The target was a SLAP domain-containing protein from an unclassified Psychrobacillus.

Target sequence: MQQLKFEPSWNKAVAAKDREQIERIFRRTKNHVNKDILFSPIRVAINHKKEFLATVLIHNFTSQELAFNNTRLVYTMENELVAEHVFTVPALTLPPETSMPWTFIFPTHNYVEEIPSLEGNLRIEGPKST

Starting nanobody binder, numbered sequentially along its chain: QVQLQESGGGLVQAGGSLRLSCAKSGRTDDIYTTGWFRQAPGKEREFVAAINDHLGYTNYADSVKGRFTILRDKGMNTAYLQMNSLEPEDTAVYYCAASRRLRRRNREWDFWGQGTQVTVSS

Computed backbone of the complex, before any changes:
């Protein structure tokens, strides 16, 4: 059974309205037939440092633990690359069949100058020689 | 610091094909995006195609989708634009561009070539 969890320090910072939104998104997206990893969008923003913030609900629908060590994430819009960055987040570990919200921060040079929209998709990109 | 040299332009009949090349030299190890733009007489320079040098993701202007293909040869620091099914409206000076940042369709790229003329006759 898919479970919704919050990383402890993230959990302390999240506002009540944001928690309710995340819970609604989880209820709509928790039923998935494939045993894969998906990211459901919550919000996007550009901060004052000109970094692109992608807040997502991470779904680990697999039977294995998901961790982010030297993990390349790509953000695409209409199958075109809009942002990418390699993340190592030791505090972020998802047990099997677990969903967790998280904000991934893409540095200034790692996304297009056009403001990315919520219509995009985040995903894990495997190692590529290209 | 980075030099771009286009080649492969010329005169071709409608329906024909050409392949443009863009050789990159200098400090190219951190070029992140390579692309092509074109400018017809009396018009603004417009985006044609781009490729991400690291991941190989491509994007194209709607007017060239299905006819043009951007390619790269990582070992040669060279990008290509394969142009098929050429139309007279494709007549323009074609410019290679490159950036140390992720780029999509904007015109604020870091490095530019001198351009190569493509003329498509009916």
């Amino acid at each position: 059974m898919q479970q919704l969890k919050f990383e402890p320090s993230w959990n302390k910072a999240v506002a009540a309205k944001d928690r309710e939104q995340i819970e609604r998104i989880f209820r709509r997206t928790k039923n998935h037939v494939n045993k894969d990893i998906l990211f459901s969008p919550i919000r996007v923003a550009i901060n004052h440092k000109k970094e692109f913030l992608a807040t997502v609900l991470i779904h680990n629908f697999t039977s294995q633990e998901l961790a982010f060590n030297n993990t390349r994430l790509v953000y695409t819009m209409e199958n075109e690359l809009v942002a990418e960055h390699v993340f190592t987040v030791p505090a972020l570990t998802l047990p099997p069949e677990t969903s967790m919200p998280w904000t991934f921060i893409f540095p200034t040079h790692n996304y297009v100058e056009e403001i990315p929209s919520l219509e995009g998709n985040l995903r894990i990109e495997g190692p590529k020689s290209t | 610091q980075v030099q771009l040299q286009e080649s492969g332009g010329g005169l071709v009949q409608a329906g024909g094909s050409l392949r443009l090349s863009c050789a990159k030299s200098g400090r190219t190890d951190d070029i992140y995006t390579t692309g092509w733009f074109r400018q017809a007489p009396g018009k603004e320079r417009e985006f044609v195609a781009a490729i991400n040098d690291h991941l190989g993701y491509t994007n194209y202007a709607d007017s060239v989708k299905g006819r043009f293909t951007i390619l790269r040869d990582k070992g040669m620091n060279t990008a290509y634009l394969q142009m098929n099914s050429l139309e007279p409206e494709d007549t323009a000076v074609y410019y290679c561009a490159a950036s140390r940042r992720l780029r999509r369709r904007n015109r604020e790229w870091d490095f530019w070539g001198q351009g190569t003329q493509v003329t498509v006759s009916s």

All structures and outcomes here came from computational prediction, and none was measured.

The starting design served as the reference until a variant surpassed it. The first substitution was leucine 55 to isoleucine in the binder's CDR2 loop, where Leu55 rested against target Arg72 and Glu84. With this change, binding would probably have been compromised. No reliable binding pose emerged, so the new contacts were unknown, but isoleucine branches closer to the backbone and may have fitted less well.

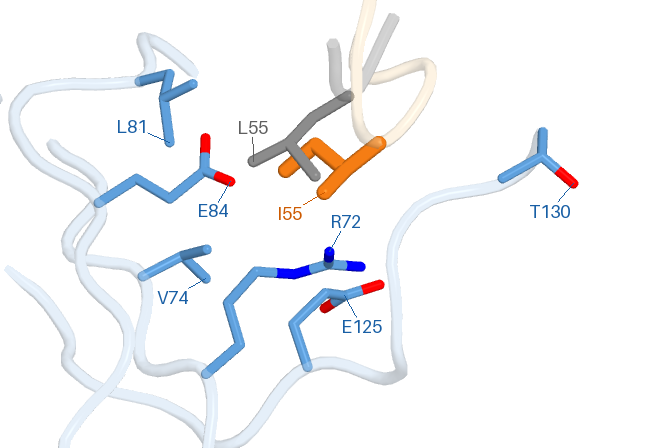
Leucine 55 to isoleucine, with the old side chain gray, the new one orange, and target residues including Arg72 and Glu84 blue. Only one of the repeated predictions is pictured each time, with dashes for its possible hydrogen bonds; the discussion ignores those that don't recur across predictions.

The next variant paired leucine 55 to glutamate with leucine 102 to isoleucine. Leu102, in CDR3, lay against target Leu81, Val82, Ala83, Asn110, Tyr111 and Val112. The variant showed reduced predicted binding, and its placement was uncertain. Glu55 may have been repelled by target Glu84, though either substitution could have been responsible.

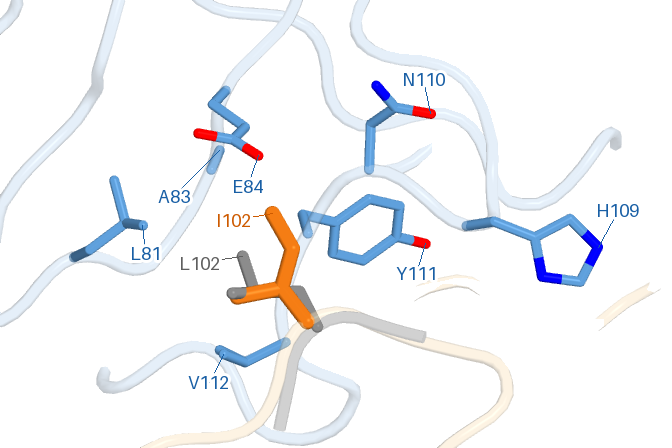
Leucine 102 to isoleucine, among target Leu81, Ala83, Asn110 and Tyr111.

Aspartate 53 to asparagine removed a charge from a CDR2 residue with no consistent target contact. Predicted binding was about flat against the reference, and the substitution was not kept. Asn53 did not engage the target either, which probably explained the indifference.

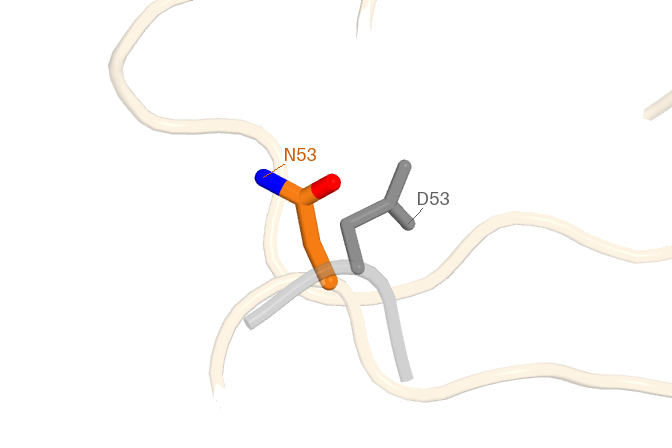
Aspartate 53 to asparagine, with no target residue near enough to draw.

Leucine 55 to histidine came with arginine 101 to serine. In CDR3, Arg101 touched target His109 and formed a salt bridge with Glu113. Had both changes been made, binding would probably have suffered. The complex could not be modelled with confidence, but serine cannot form a salt bridge, and a polar ring may have replaced leucine poorly.

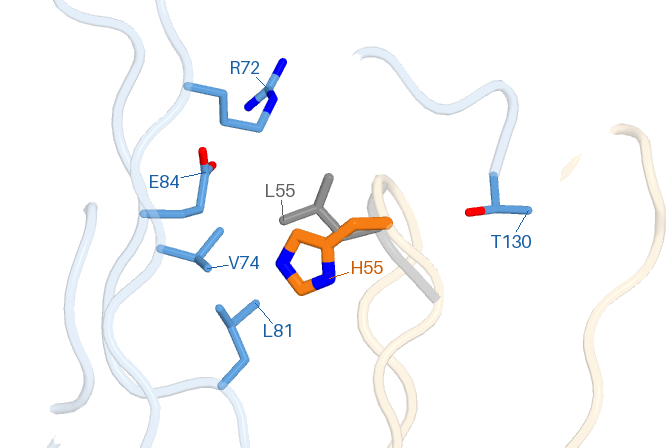
Leucine 55 to histidine, overlaid on the reference pose near target Arg72 and Glu84.

Leucine 55 to tyrosine accompanied arginine 103 to lysine, at another CDR3 salt bridge to target Glu113. This variant showed weaker computed binding and gave no dependable pose. Tyrosine may have been too bulky, or lysine too short despite its positive charge.

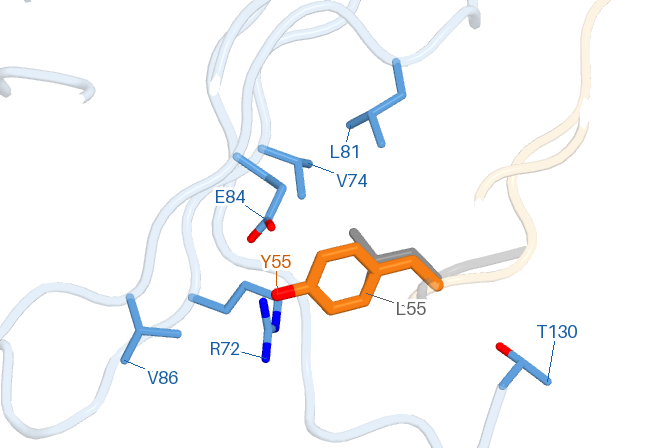
Leucine 55 to tyrosine, overlaid on the reference pose near target Arg72, Leu81 and Glu84.

Leucine 102 to tryptophan enlarged the binder side chain lying between the target's strand at Ala83 and its loop at Tyr111. Predicted binding was down against the reference. The new contacts were unresolved, but the double ring was plausibly too large for that space.

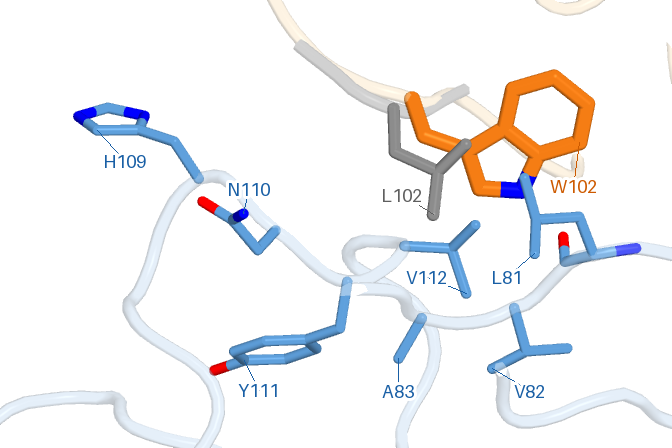
Leucine 102 to tryptophan, overlaid on the reference pose among target Ala83, Asn110 and Tyr111.

Tyrosine 57 to methionine replaced a CDR2 residue that leaned on target Leu81 and Glu125 and hydrogen-bonded to Arg123 and Glu125. With methionine there, binding would probably have weakened. The binder's position became uncertain, perhaps because a flexible chain supplied neither the flat ring nor the hydroxyl.

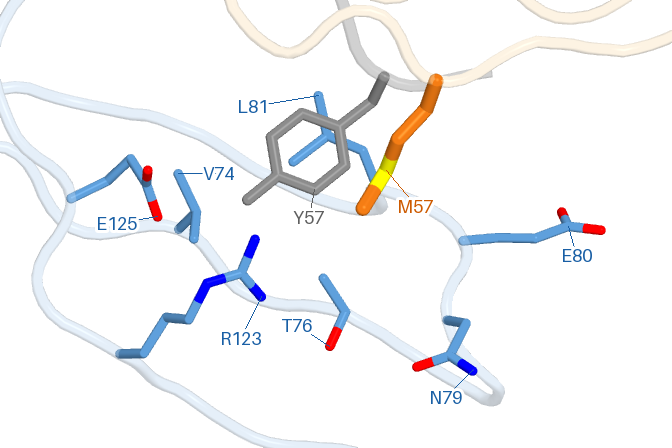
Tyrosine 57 to methionine, beside target Leu81, Arg123 and Glu125.

Leucine 102 to arginine put a charge where the binder met target Leu81, Val82, Ala83 and Val112. The variant showed reduced modelled binding, without a trustworthy pose. Burying a charge against this nonpolar patch was probably costly.

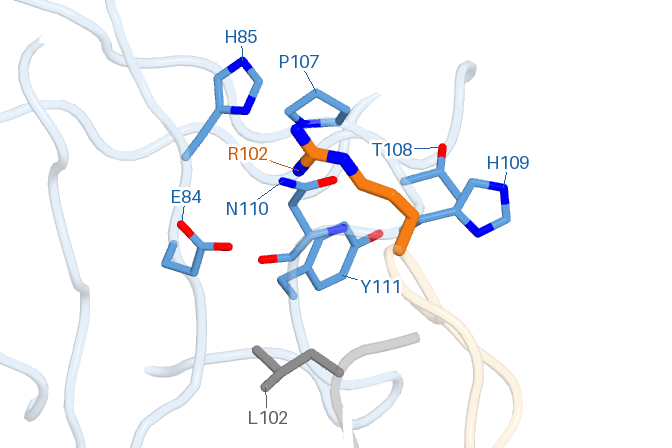
Leucine 102 to arginine, overlaid on the reference pose near target Glu84, His109 and Tyr111.

Tyrosine 57 to isoleucine again replaced the binder's partner for target Leu81, Arg123 and Glu125. Predicted binding fell below the reference. No contacts could be assigned, but as with methionine, hydrophobicity alone seemed insufficient.

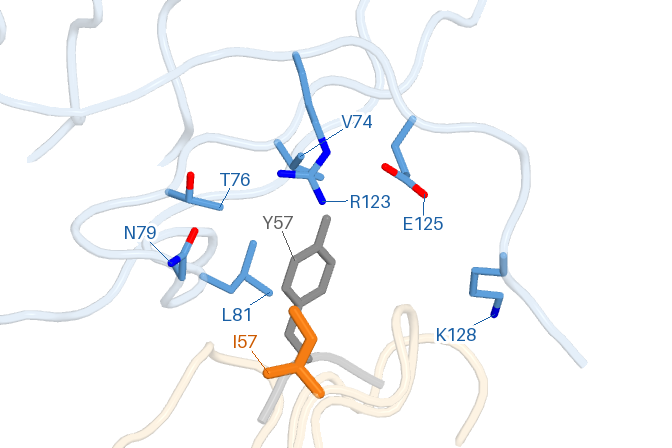
Tyrosine 57 to isoleucine, beside target Thr76, Leu81, Arg123 and Glu125.

Leucine 55 to arginine was combined with arginine 104 to glutamate. Arg104, in CDR3, formed salt bridges with target Glu80 and Glu114 and touched Val112. Together, these substitutions would probably have impaired binding. The pose was doubtful, and repulsion was plausible at either site: Arg55 near target Arg72, or Glu104 near the target's glutamates.

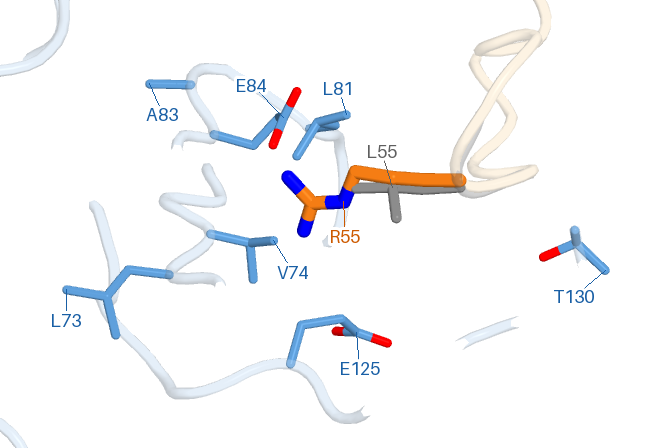
Leucine 55 to arginine, overlaid on the reference pose near target Val74, Leu81 and Glu84.

Tyrosine 57 to glutamine and arginine 101 to lysine altered the binder's hydrogen-bond partner for target Arg123 and Glu125 and a salt-bridge partner for Glu113. The variant showed lower predicted binding and no settled pose. Losing the ring was a likely cause, given the earlier Tyr57 variants, although lysine may have contributed.

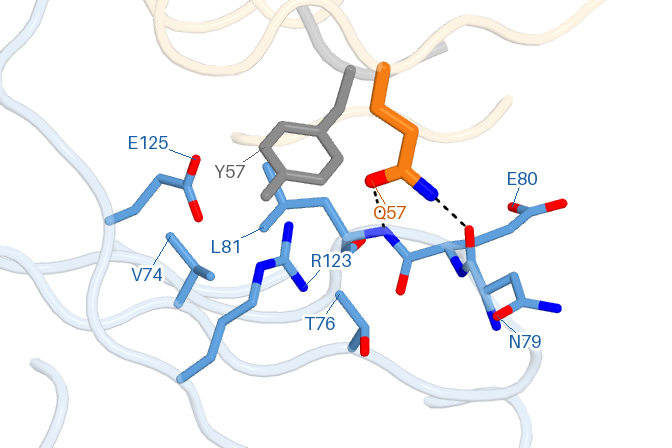
Tyrosine 57 to glutamine, beside target Leu81, Arg123 and Glu125.

Leucine 102 to histidine placed a polar ring where leucine had met the target patch around Ala83 and Tyr111. Computed binding was down against the reference, still the starting design. No reliable contacts emerged, but alongside tryptophan and arginine, this result suggested a preference for a moderately sized aliphatic side chain.

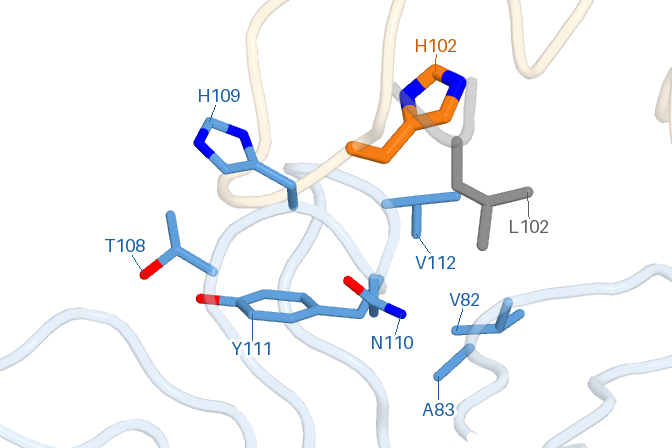
Leucine 102 to histidine, overlaid on the reference pose among target Ala83, Asn110 and Tyr111.

Tyrosine 32 to arginine changed a CDR1 residue that hydrogen-bonded to target Glu84. With this substitution, binding would probably have improved greatly, and the variant became the reference. Arg32 formed a salt bridge with target Glu84 and hydrogen bonds to Asn110 and the backbone of His109. Its long, charged side chain apparently tied the target's strand and loop to the binder at once. That seemed to outweigh the contacts lost between binder Arg101 and target His109, and between binder Leu102 and target Leu81 and Val82.

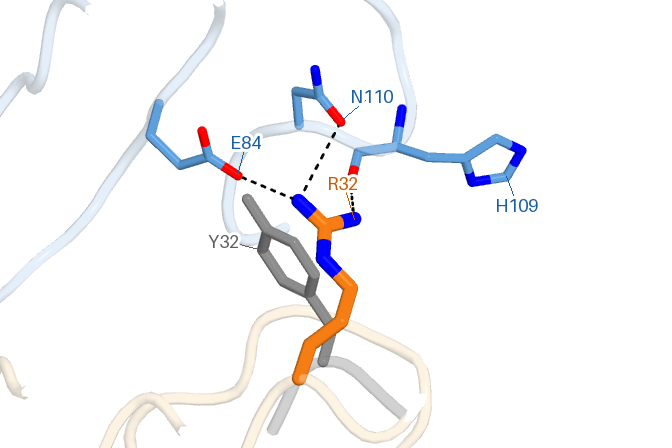
Tyrosine 32 to arginine, with target Glu84, His109 and Asn110.

With Arg32 in place, asparagine 52 to glycine removed a CDR2 side chain that rested on target Leu81. The variant showed sharply reduced predicted binding and could not be placed reliably. Glycine may have both left a gap and loosened the loop carrying Leu55 and Tyr57.

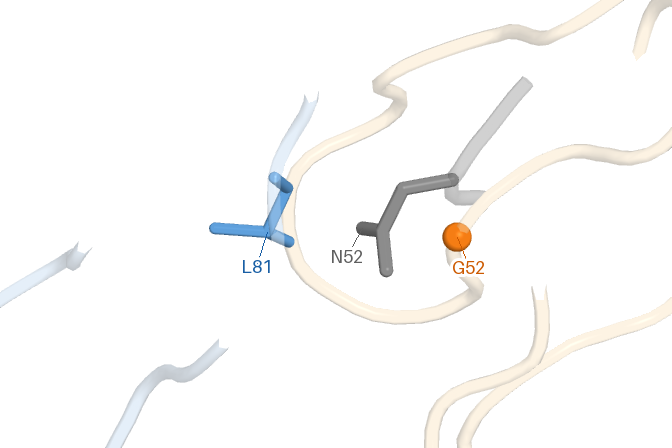
Asparagine 52 to glycine, beside target Leu81.

Arginine 103 to proline altered a CDR3 residue that, in this reference, only grazed target Val112. Predicted binding was far below the reference, with no dependable pose. So faint a contact did not explain the loss; proline may instead have distorted the backbone between binder Leu102 and Arg104.

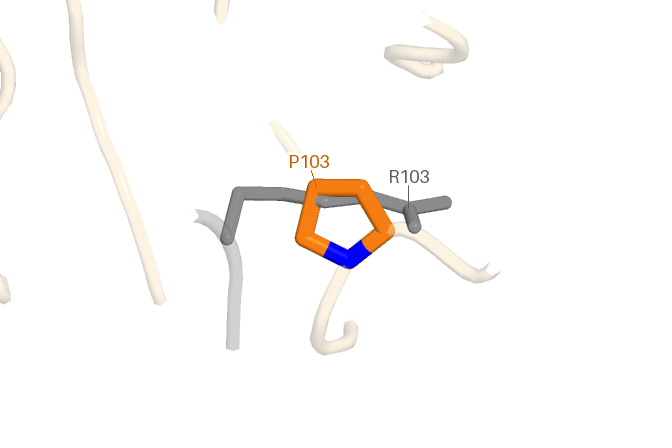
Arginine 103 to proline, overlaid on the reference pose, with no target residue near enough to draw.

Arginine 105 to tyrosine came with asparagine 106 to serine, both in CDR3. Arg105 formed a salt bridge with target Glu80, while Asn106 had no lasting contact in this reference. With both changes, binding would probably have improved, and this variant became the reference. Tyr105 hydrogen-bonded to target Glu80, Ser106 lay against target Glu113 with a backbone hydrogen bond, and binder Arg104 gained packing against Glu80. The loop may have settled more snugly on this acidic surface, though neither substitution could be credited alone.

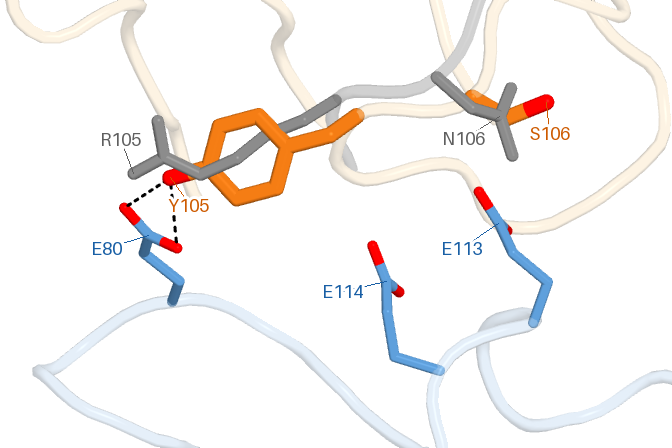
Arginine 105 to tyrosine and asparagine 106 to serine, with target Glu80, Glu113 and Glu114.

Tryptophan 109 to tyrosine changed a CDR3 residue that made no regular contact with the target. The variant showed improved predicted binding and became the reference. Tyr109 made no regular contact either, Ser106 lost its backbone hydrogen bond to target Glu113, and binder Glu108 came close to that same negative charge. These contacts did not explain the gain, which may have reflected an indirect effect on loop shape.

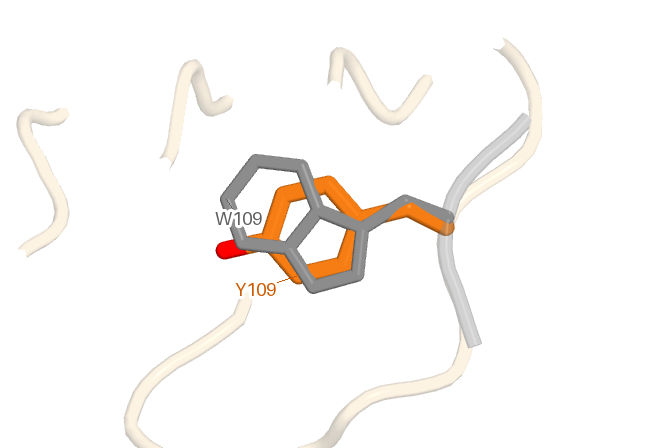
Tryptophan 109 to tyrosine, with no target residue near enough to draw.

That variant was the best overall, carrying Arg32, Tyr105, Ser106 and Tyr109. Its interface was modelled with confidence, and its predicted binding was far better than the starting design's.

Final sequence: QVQLQESGGGLVQAGGSLRLSCAKSGRTDDIRTTGWFRQAPGKEREFVAAINDHLGYTNYADSVKGRFTILRDKGMNTAYLQMNSLEPEDTAVYYCAASRRLRRYSREYDFWGQGTQVTVSS

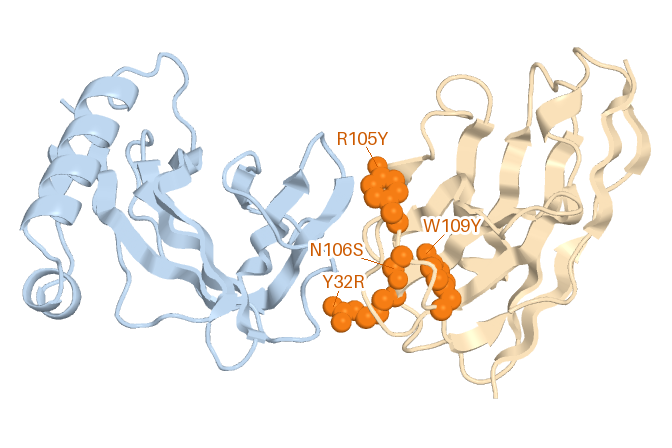
The whole final complex, with the target pale blue, the binder pale orange, and side chains that differ from the start as orange spheres.

The predictions favored a binder that combined closely fitted packing with polar partners for the target's glutamates. In CDR1, they preferred arginine at 32, reaching target Glu84, His109 and Asn110. In CDR2, they favored keeping Asn52, Leu55 and Tyr57 around target Leu81, with the tyrosine also hydrogen-bonding to Arg123 and Glu125. In CDR3, they favored leucine at 102 against target Ala83 and Tyr111, while the retained Arg103 and Arg104 formed salt bridges with target Glu113 and Glu80. The hydrogen-bonding Tyr105 and Ser106 were favored as a pair, and Tyr109 for less clear reasons.

The predictions argued against bulky, polar or charged replacements for binder Leu102, loss of the tyrosine at 57, glycine at 52 and proline at 103. At 55, even isoleucine was disfavored, suggesting that side-chain shape mattered as well as hydrophobicity.